Client: What surface does the binder cover on this target, a nitroreductase family deazaflavin-dependent oxidoreductase from an Actinomycetes bacterium?

The target sequence is: MVDRRKNARFQKRFNRFFVWLFKMRKGRLSFRGAPSLVLHTVGRRSGEPRLTPLLYLEVGDGRLSVVASNGGDDRTPAWTHNLLARPEVEVDVAGEHRAYRAALATAAERADLWPRAVAMYKSFSDYQAKTDREIPMVVLTPR

The starting minibinder is: QKVSKKEYLEWLSILYEVYPKQVEEVLKSSSKSDSYNEILIKVGESIFDFAIENQQNLYNLEFEEEEDQ

The predicted pose of the binder on its target:
Amino acid sequence: MVDRRKNARFQKRFNRFFVWLFKMRKGRLSFRGAPSLVLHTVGRRSGEPRLTPLLYLEVGDGRLSVVASNGGDDRTPAWTHNLLARPEVEVDVAGEHRAYRAALATAAERADLWPRAVAMYKSFSDYQAKTDREIPMVVLTPR
Amino acid sequence: QKVSKKEYLEWLSILYEVYPKQVEEVLKSSSKSDSYNEILIKVGESIFDFAIENQQNLYNLEFEEEEDQ
Repeated sequence: MVDRRKNARFQKRFNRFFVWLFKMRKGRLSFRGAPSLVLHTVGRRSGEPRLTPLLYLEVGDGRLSVVASNGGDDRTPAWTHNLLARPEVEVDVAGEHRAYRAALATAAERADLWPRAVAMYKSFSDYQAKTDREIPMVVLTPR
Repeated sequence: QKVSKKEYLEWLSILYEVYPKQVEEVLKSSSKSDSYNEILIKVGESIFDFAIENQQNLYNLEFEEEEDQ
């Protein structure tokens, strides 16, 4: 039986490690030449901090976009549900920790952004092929 | 800032529980001259690569109320 207090302490220590790591790397983590960020959301049910490393696109006016692919799973990732419930999020990106507001990309936005996401990371196309759901994209706007 | 031996062992233990392969790979390849900070950074970067490839939360073990997702 897993102790809930131990799990909460474990989770906090785990999250602190990645906050420390991102600070030590000055927000300059990349994946195969593509830039990455760390998205901070609040767990929808737990209220606990959640850290998710994601590839991103710069989409103008300081806005960013991320892909909720979940590797092609039929389910939307937990971090997407978290930001829909609480869209005031924070991001570690390009050496800074900044506040953003998250929203699902509109259909028009997604039509523009999806081909760019696939150009950045071809596997997104493969992930889309694995599922009947349209993989959503999220736009992050500075606040 | 320098990580103490106690902090290093605590973090390494937590990371190993969730990402044993990534921790093992880094420890196997690490130099005897690597500091605690350097080893932890290498482990963290290995975990970031893995999480991005699989699009997992760094804490993909989110303990939502009932069962794992």

Consultant: It covers a helical face rich in aromatic residues, plus neighboring strands and loops dotted with arginines. Every structure and outcome here comes from a prediction model, with nothing measured in an assay.

Client: What does Y59E do? The binder's loop residue Y59 rests against the target's F14 and R50.

Consultant: The model finds binding about as likely as before, so the starting design remains the running best. E59 forms a salt bridge with R50 while the binder's E62 loses its own, probably an even trade.

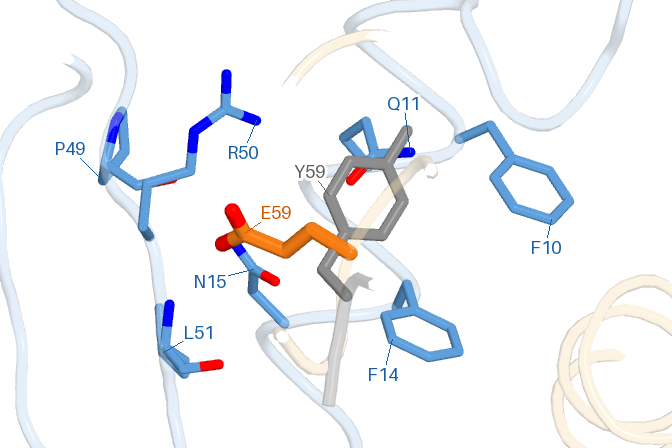
Y59E near the target's F14 and R50, with the old side chain gray, the new one orange and target residues blue. Here and below, any dashes link polar atoms that lie close in one sampled model; a bond that most other predictions lack is treated as absent in the text.

Client: What about E10K with G44R? In the binder's helices, E10 pairs with the target's R13, and G44 grazes its F17, F18 and L21.

Consultant: This mutant is far less likely to bind, by the model, and has no reliable pose. Reversing a paired charge or forcing arginine against a hydrophobic face could each be responsible.

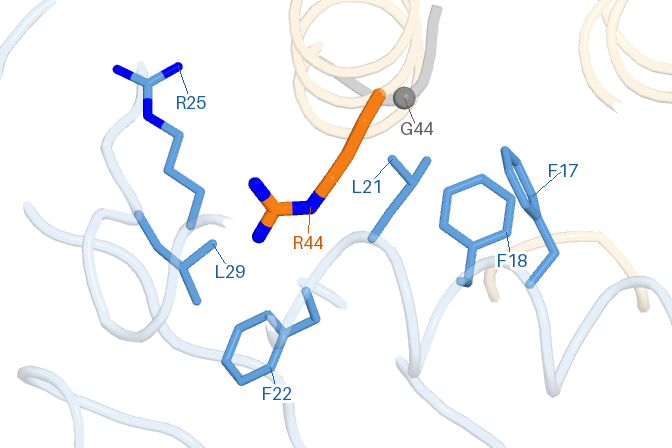
G44R beside the target's F17, F18 and L21.

Client: And I14L, in the first helix, where isoleucine lies against the target's F10, R13 and F14?

Consultant: No real change is predicted. Leucine meets the same residues, so either hydrophobic shape seems to fit.

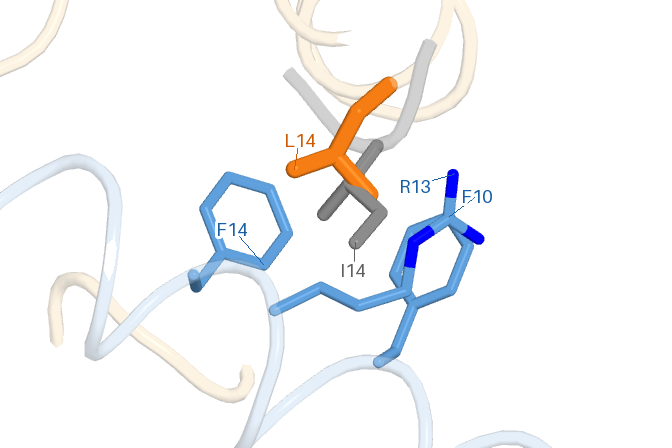
I14L with the target's F10, R13 and F14.

Client: Take A51Q with E64G. The binder's helical A51 touches the target's P53, and E64, in the tail, brushes its R44 and R45.

Consultant: The predicted outlook stays level. Q51 still touches P53, and G64 only skims R50. The binder's D68 gains contacts with the target's G43 to R45 as E62 leaves R50, perhaps just exchanging loose attachments.

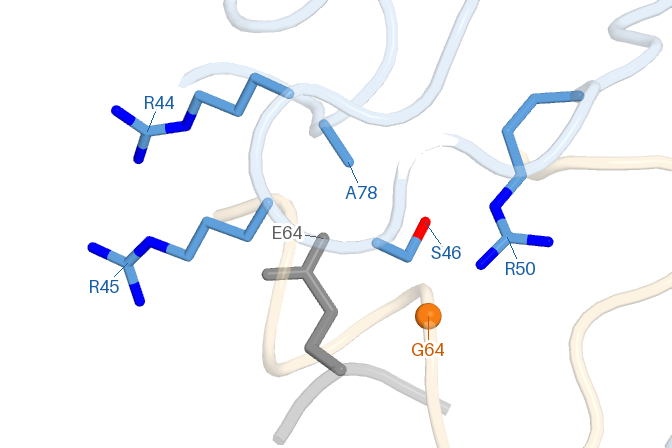
E64G near the target's R44, R45 and R50.

Client: How about E53D with E62Y? The binder's E53 touches the target's F31, pairs with R32 and hydrogen-bonds through its backbone to Y127; E62 pairs with R50.

Consultant: They are expected neither to help nor to hurt. D53 keeps those contacts and adds a hydrogen bond to the target's Y121, while Y62 finds no lasting partner. The shorter acid apparently does the same job.

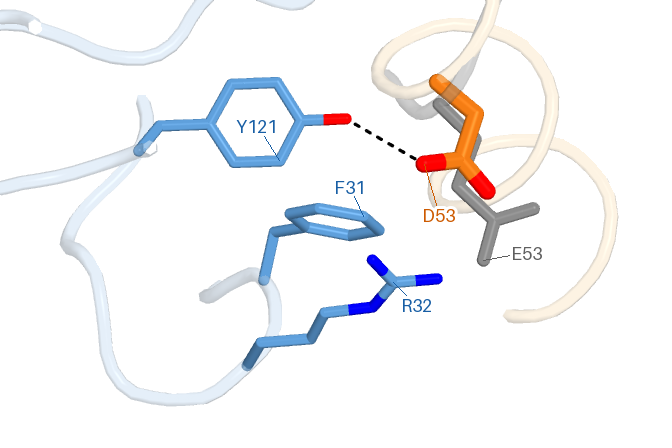
E53D among the target's F31, R32 and Y121.

Client: Suppose Y59E comes with E62I, changing both binder residues that lie on the target's R50.

Consultant: Again the model sees little difference. E59 hydrogen-bonds to the target's N15 and the backbone of L51, and I62 reaches its R5 and F10. These contacts may simply replace those lost.

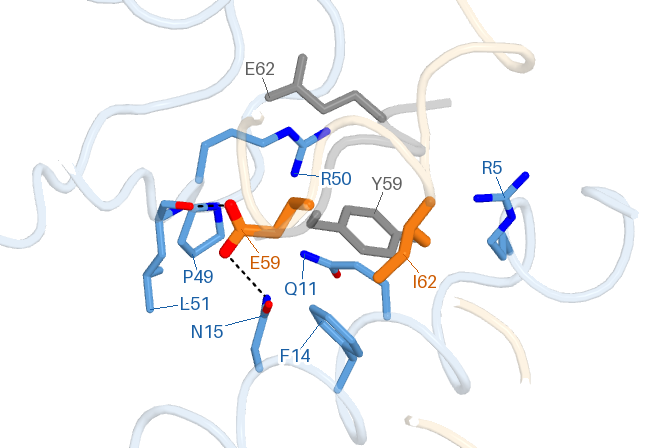
Y59E and E62I near the target's R5, N15, R50 and L51.

Client: What of the binder's ends, Q1M and Q69E? Q1 grazes the target's W20 and M24, and Q69 has no regular partner.

Consultant: Binding is about equally likely, by the model. M1 holds nothing steadily, while E69 hydrogen-bonds around the target's R45 and S46 and pairs with R50. Contacts made by a flexible end may be worth little.

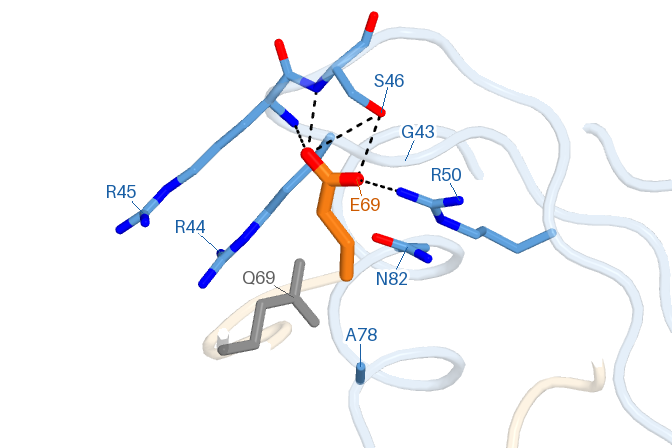
Q69E near the target's R45, S46 and R50, with the old binder overlaid on the new pose.

Client: And Y59L, replacing the tyrosine on the target's F14 and R50?

Consultant: That is expected to help, and the mutant becomes the running best. L59 nestles against the target's Q11 and F14. The binder's L58 also reaches F14, and its V18 and L61 reach R5, although E62 leaves R50. A compact hydrophobic side chain probably lets this loop settle closer to the target's helix.

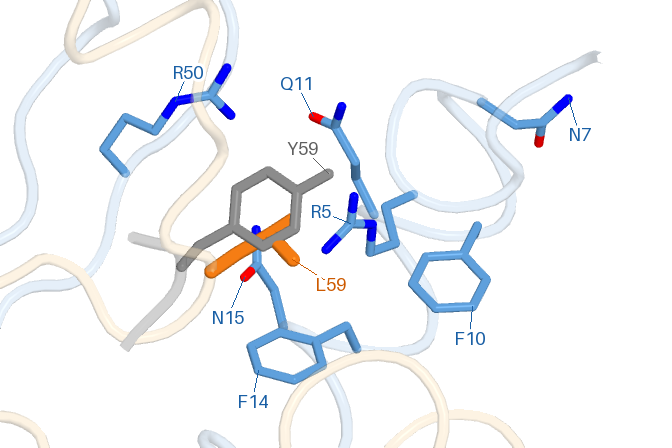
Y59L beside the target's Q11, F14 and R50.

Client: On that background, what do N57S and E65K do? The binder's N57 now only skims the target's R50, L51 and T52, and E65 holds nothing steadily.

Consultant: The mutant is more likely to bind, by the model, and both mutations carry forward. S57 hydrogen-bonds to T52, the binder's Q55 gains contact with the target's G71, and K65 stays free. A short hydroxyl may suit this strand, though the credit cannot be divided between the mutations.

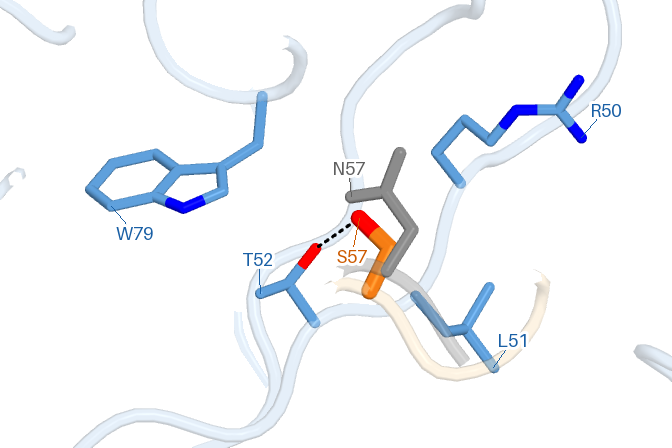
N57S by the target's R50, L51 and T52.

Client: What about E17K with L61I? The binder's helical E17 pairs with the target's R4 and touches R5 and F10, though it lies near the acidic D3. L61 touches R5 and K6.

Consultant: Together they are expected to hurt. K17 keeps only F10, I61 comes away, and the binder's V18 loses R5. Lysine probably suits these arginines poorly, but the branched isoleucine may also contribute.

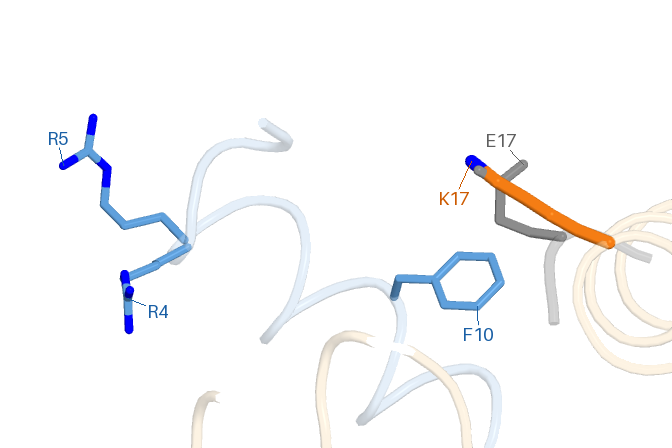
E17K facing the target's R4, R5 and F10.

Client: Consider Q55G with E66D. Just past the binder's third helix, Q55 hydrogen-bonds to the target's S69 and touches N70, G71 and Y127. E66 has no lasting contact.

Consultant: By the model, binding becomes more likely, making this the running best. The backbone of G55 hydrogen-bonds to the target's W79, the binder's N54 bonds backbone to backbone with G71, and its Q56 bonds to N70. D66 merely brushes R45. Glycine plausibly lets the turn fit closer, though it is not tested alone.

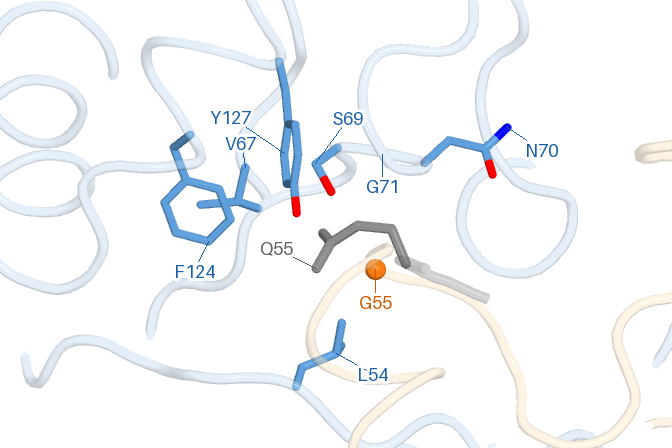
Q55G near the target's S69, N70, G71 and Y127.

Client: Then G55V with E64Q? The binder's G55 has that bond to W79, while E64 touches the target's A78 and bonds through its backbone to R75.

Consultant: These are expected to hurt badly. The pose shifts: V55 lands on the target's F18 and F31, Q64 makes only glancing contacts, and the binder's F48 leaves P53. Branched valine may be unable to adopt glycine's turn, although E64Q could share the blame.

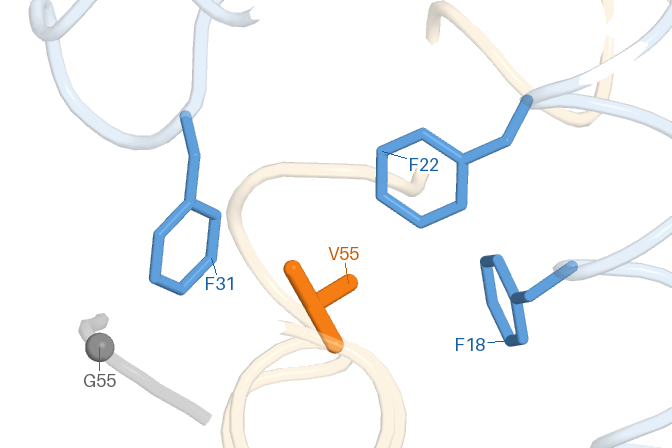
G55V by the target's F18 and F31, with the old binder overlaid on the new pose.

Client: How do L59Q and E67D fare? The binder's L59 sits on the target's Q11 and F14, and E67 grazes R75.

Consultant: The model makes this mutant less likely to bind. D67 gains hydrogen bonds at the target's R45 and S46, but Q59 hardly reaches F14, and the binder's E17 loses R4 and R5. Lost hydrophobic packing may outweigh the tail's gains.

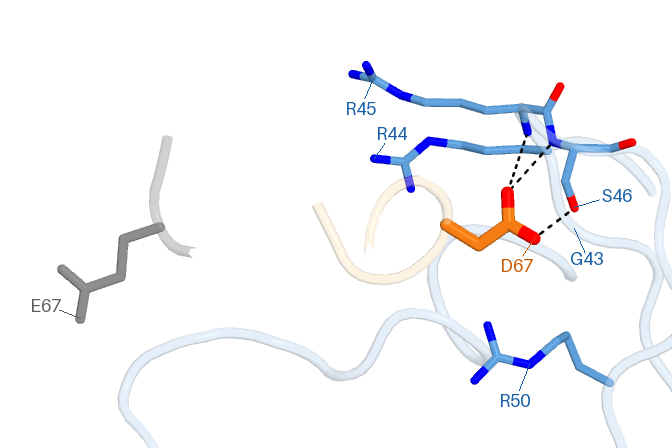
E67D near the target's G43, R45 and S46, with the old binder overlaid on the new pose.

Client: And E45Y with L58F? The binder's helical E45 pairs with the target's R25. L58 lies among F14, F18, L51 and P53, bonding backbone to backbone with L51.

Consultant: Binding is much less likely, by the model. Y45 trades the salt bridge for a hydrogen bond and packing, and F58 loses F14. The pose moves, breaking the binder's backbone bonds to the target's G71 and W79. Either ring may be too bulky.

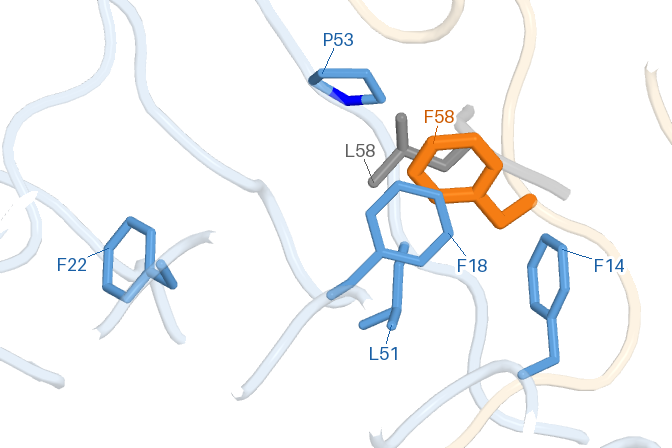
L58F among the target's F14, F18, L51 and P53.

Client: What happens with N54S and L59E? The binder's N54 makes backbone bonds to the target's N70 and G71, and L59 covers Q11 and F14.

Consultant: The pair is expected to hurt considerably. S54 keeps only G71, E59 keeps only F14, and the binder's E17 loses its bridge to R4. Glutamate roughly matches tyrosine at 59, so giving up leucine's advantage probably explains part of this; N54S may add more.

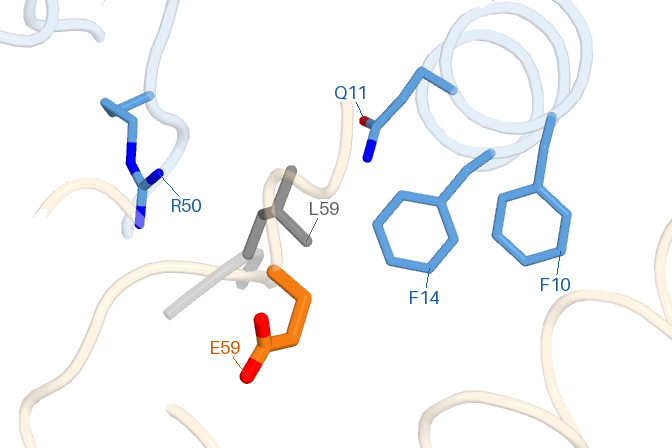
L59E near the target's Q11 and F14.

Client: Take W11Y with G44I. The binder's W11 lies against the target's F17 and W20, and G44 lightly touches F17, F18 and L21.

Consultant: The likelihood of binding falls sharply, by the model. I44 contacts those residues and F14, but the pose shifts, Y11 hydrogen-bonds to the target's R13 instead, and the binder's I14 loses R13 and F14. As with arginine, a side chain at 44 may wedge the helices apart, though neither mutation there is tested alone.

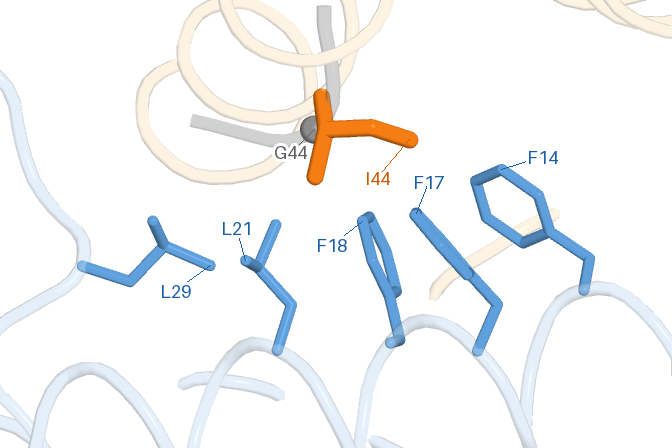
G44I against the target's F14, F17, F18 and L21.

Client: What about L58I with L61M? The binder's L58 sits among the target's F14, F18, L51 and P53, and L61 touches R5.

Consultant: They are expected to hurt a great deal. I58 keeps the backbone bond but loses F14, and M61 finds no stable contact. Phenylalanine at 58 also misses F14, suggesting that leucine's shape matters, although both mutants carry another change.

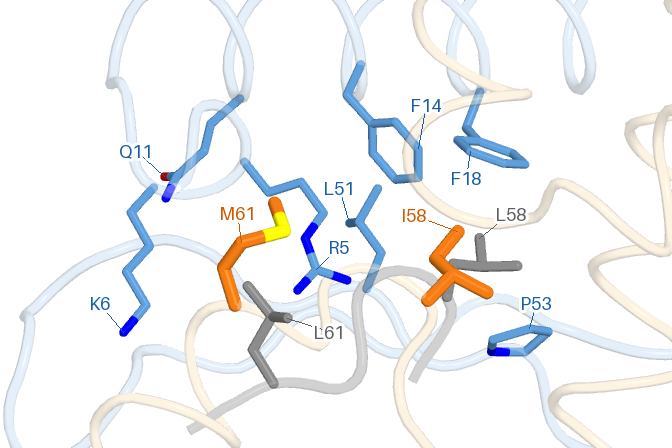
L58I and L61M near the target's R5, F14, F18 and P53.

Client: And L40Y with E67D? The binder's helical L40 rests on the target's F17 and W20, while E67 brushes R75.

Consultant: This mutant is far less likely to bind, by the model. Y40 touches the same rings, D67 has no steady partner, and the binder's F63 loses the target's R45. The contacts do not explain so large a drop.

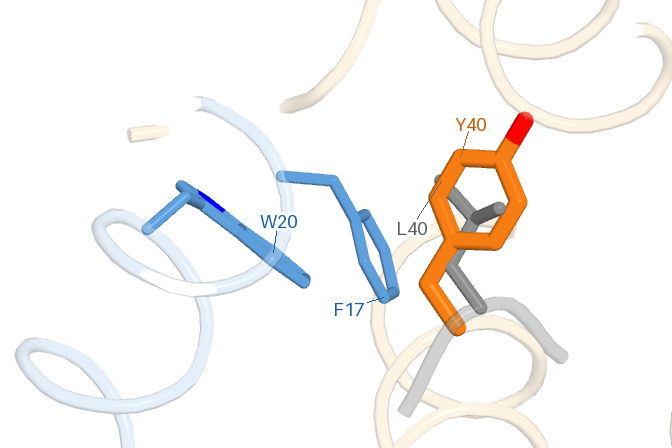
L40Y beside the target's F17 and W20.

Client: How about L15F with Y19Q? The binder's L15 meets the target's F14, F17 and F18, and Y19, just beyond the first helix, touches F14.

Consultant: These are expected to hurt. F15 keeps the same neighbors, but Q19 lets go, and the binder's V3, W11 and L40 all lose the target's W20. The larger ring may tilt the helices, or the missing tyrosine may loosen them.

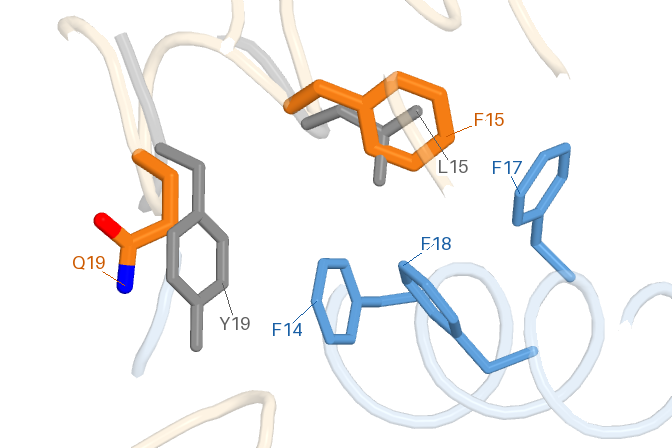
L15F and Y19Q by the target's F14, F17 and F18.

Client: Which design comes out best overall?

Consultant: The one carrying Q55G, N57S, Y59L, E65K and E66D. By the model, it is far more likely to bind than the start, and its interface is confidently predicted.

Its sequence is: QKVSKKEYLEWLSILYEVYPKQVEEVLKSSSKSDSYNEILIKVGESIFDFAIENGQSLLNLEFEKDEDQ

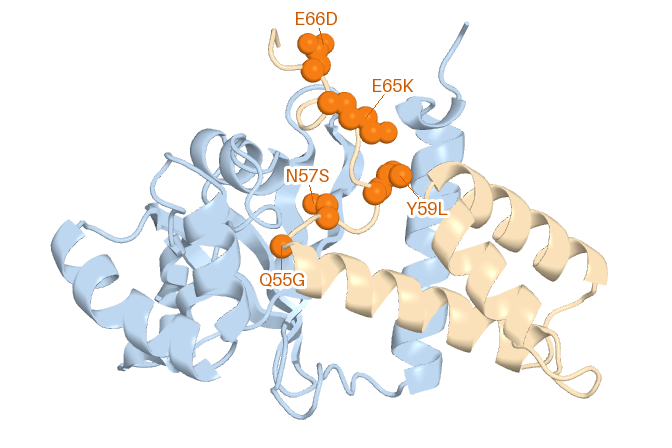
The whole final complex, with the target pale blue, the binder pale orange and side chains that differ from the start as orange spheres.

Client: So what does this target want from a binder?

Consultant: The predictions favor closely fitted hydrophobic side chains. The binder's W11, isoleucine or leucine at 14, L15, V18, Y19, L40, I41 and I47 cover the target's helix from F10 to L21, with glycine at 44 leaving room. Its F48 and I52 cover the patch around the target's P53.

In the binder's loop, they favor glycine at 55 for a close backbone fit, serine at 57 facing the target's T52, and leucines at 58 and 59 against its F14. Acids at binder positions 17, 45 and 53 complement the target's R4, R25 and R32.

They argue against bulk at 44 or 55, larger rings replacing the interface leucines, polar residues at 59 and a positive charge at 17, though most of that evidence comes from paired mutations. Extra contacts at the tip of the tail bring no predicted gain.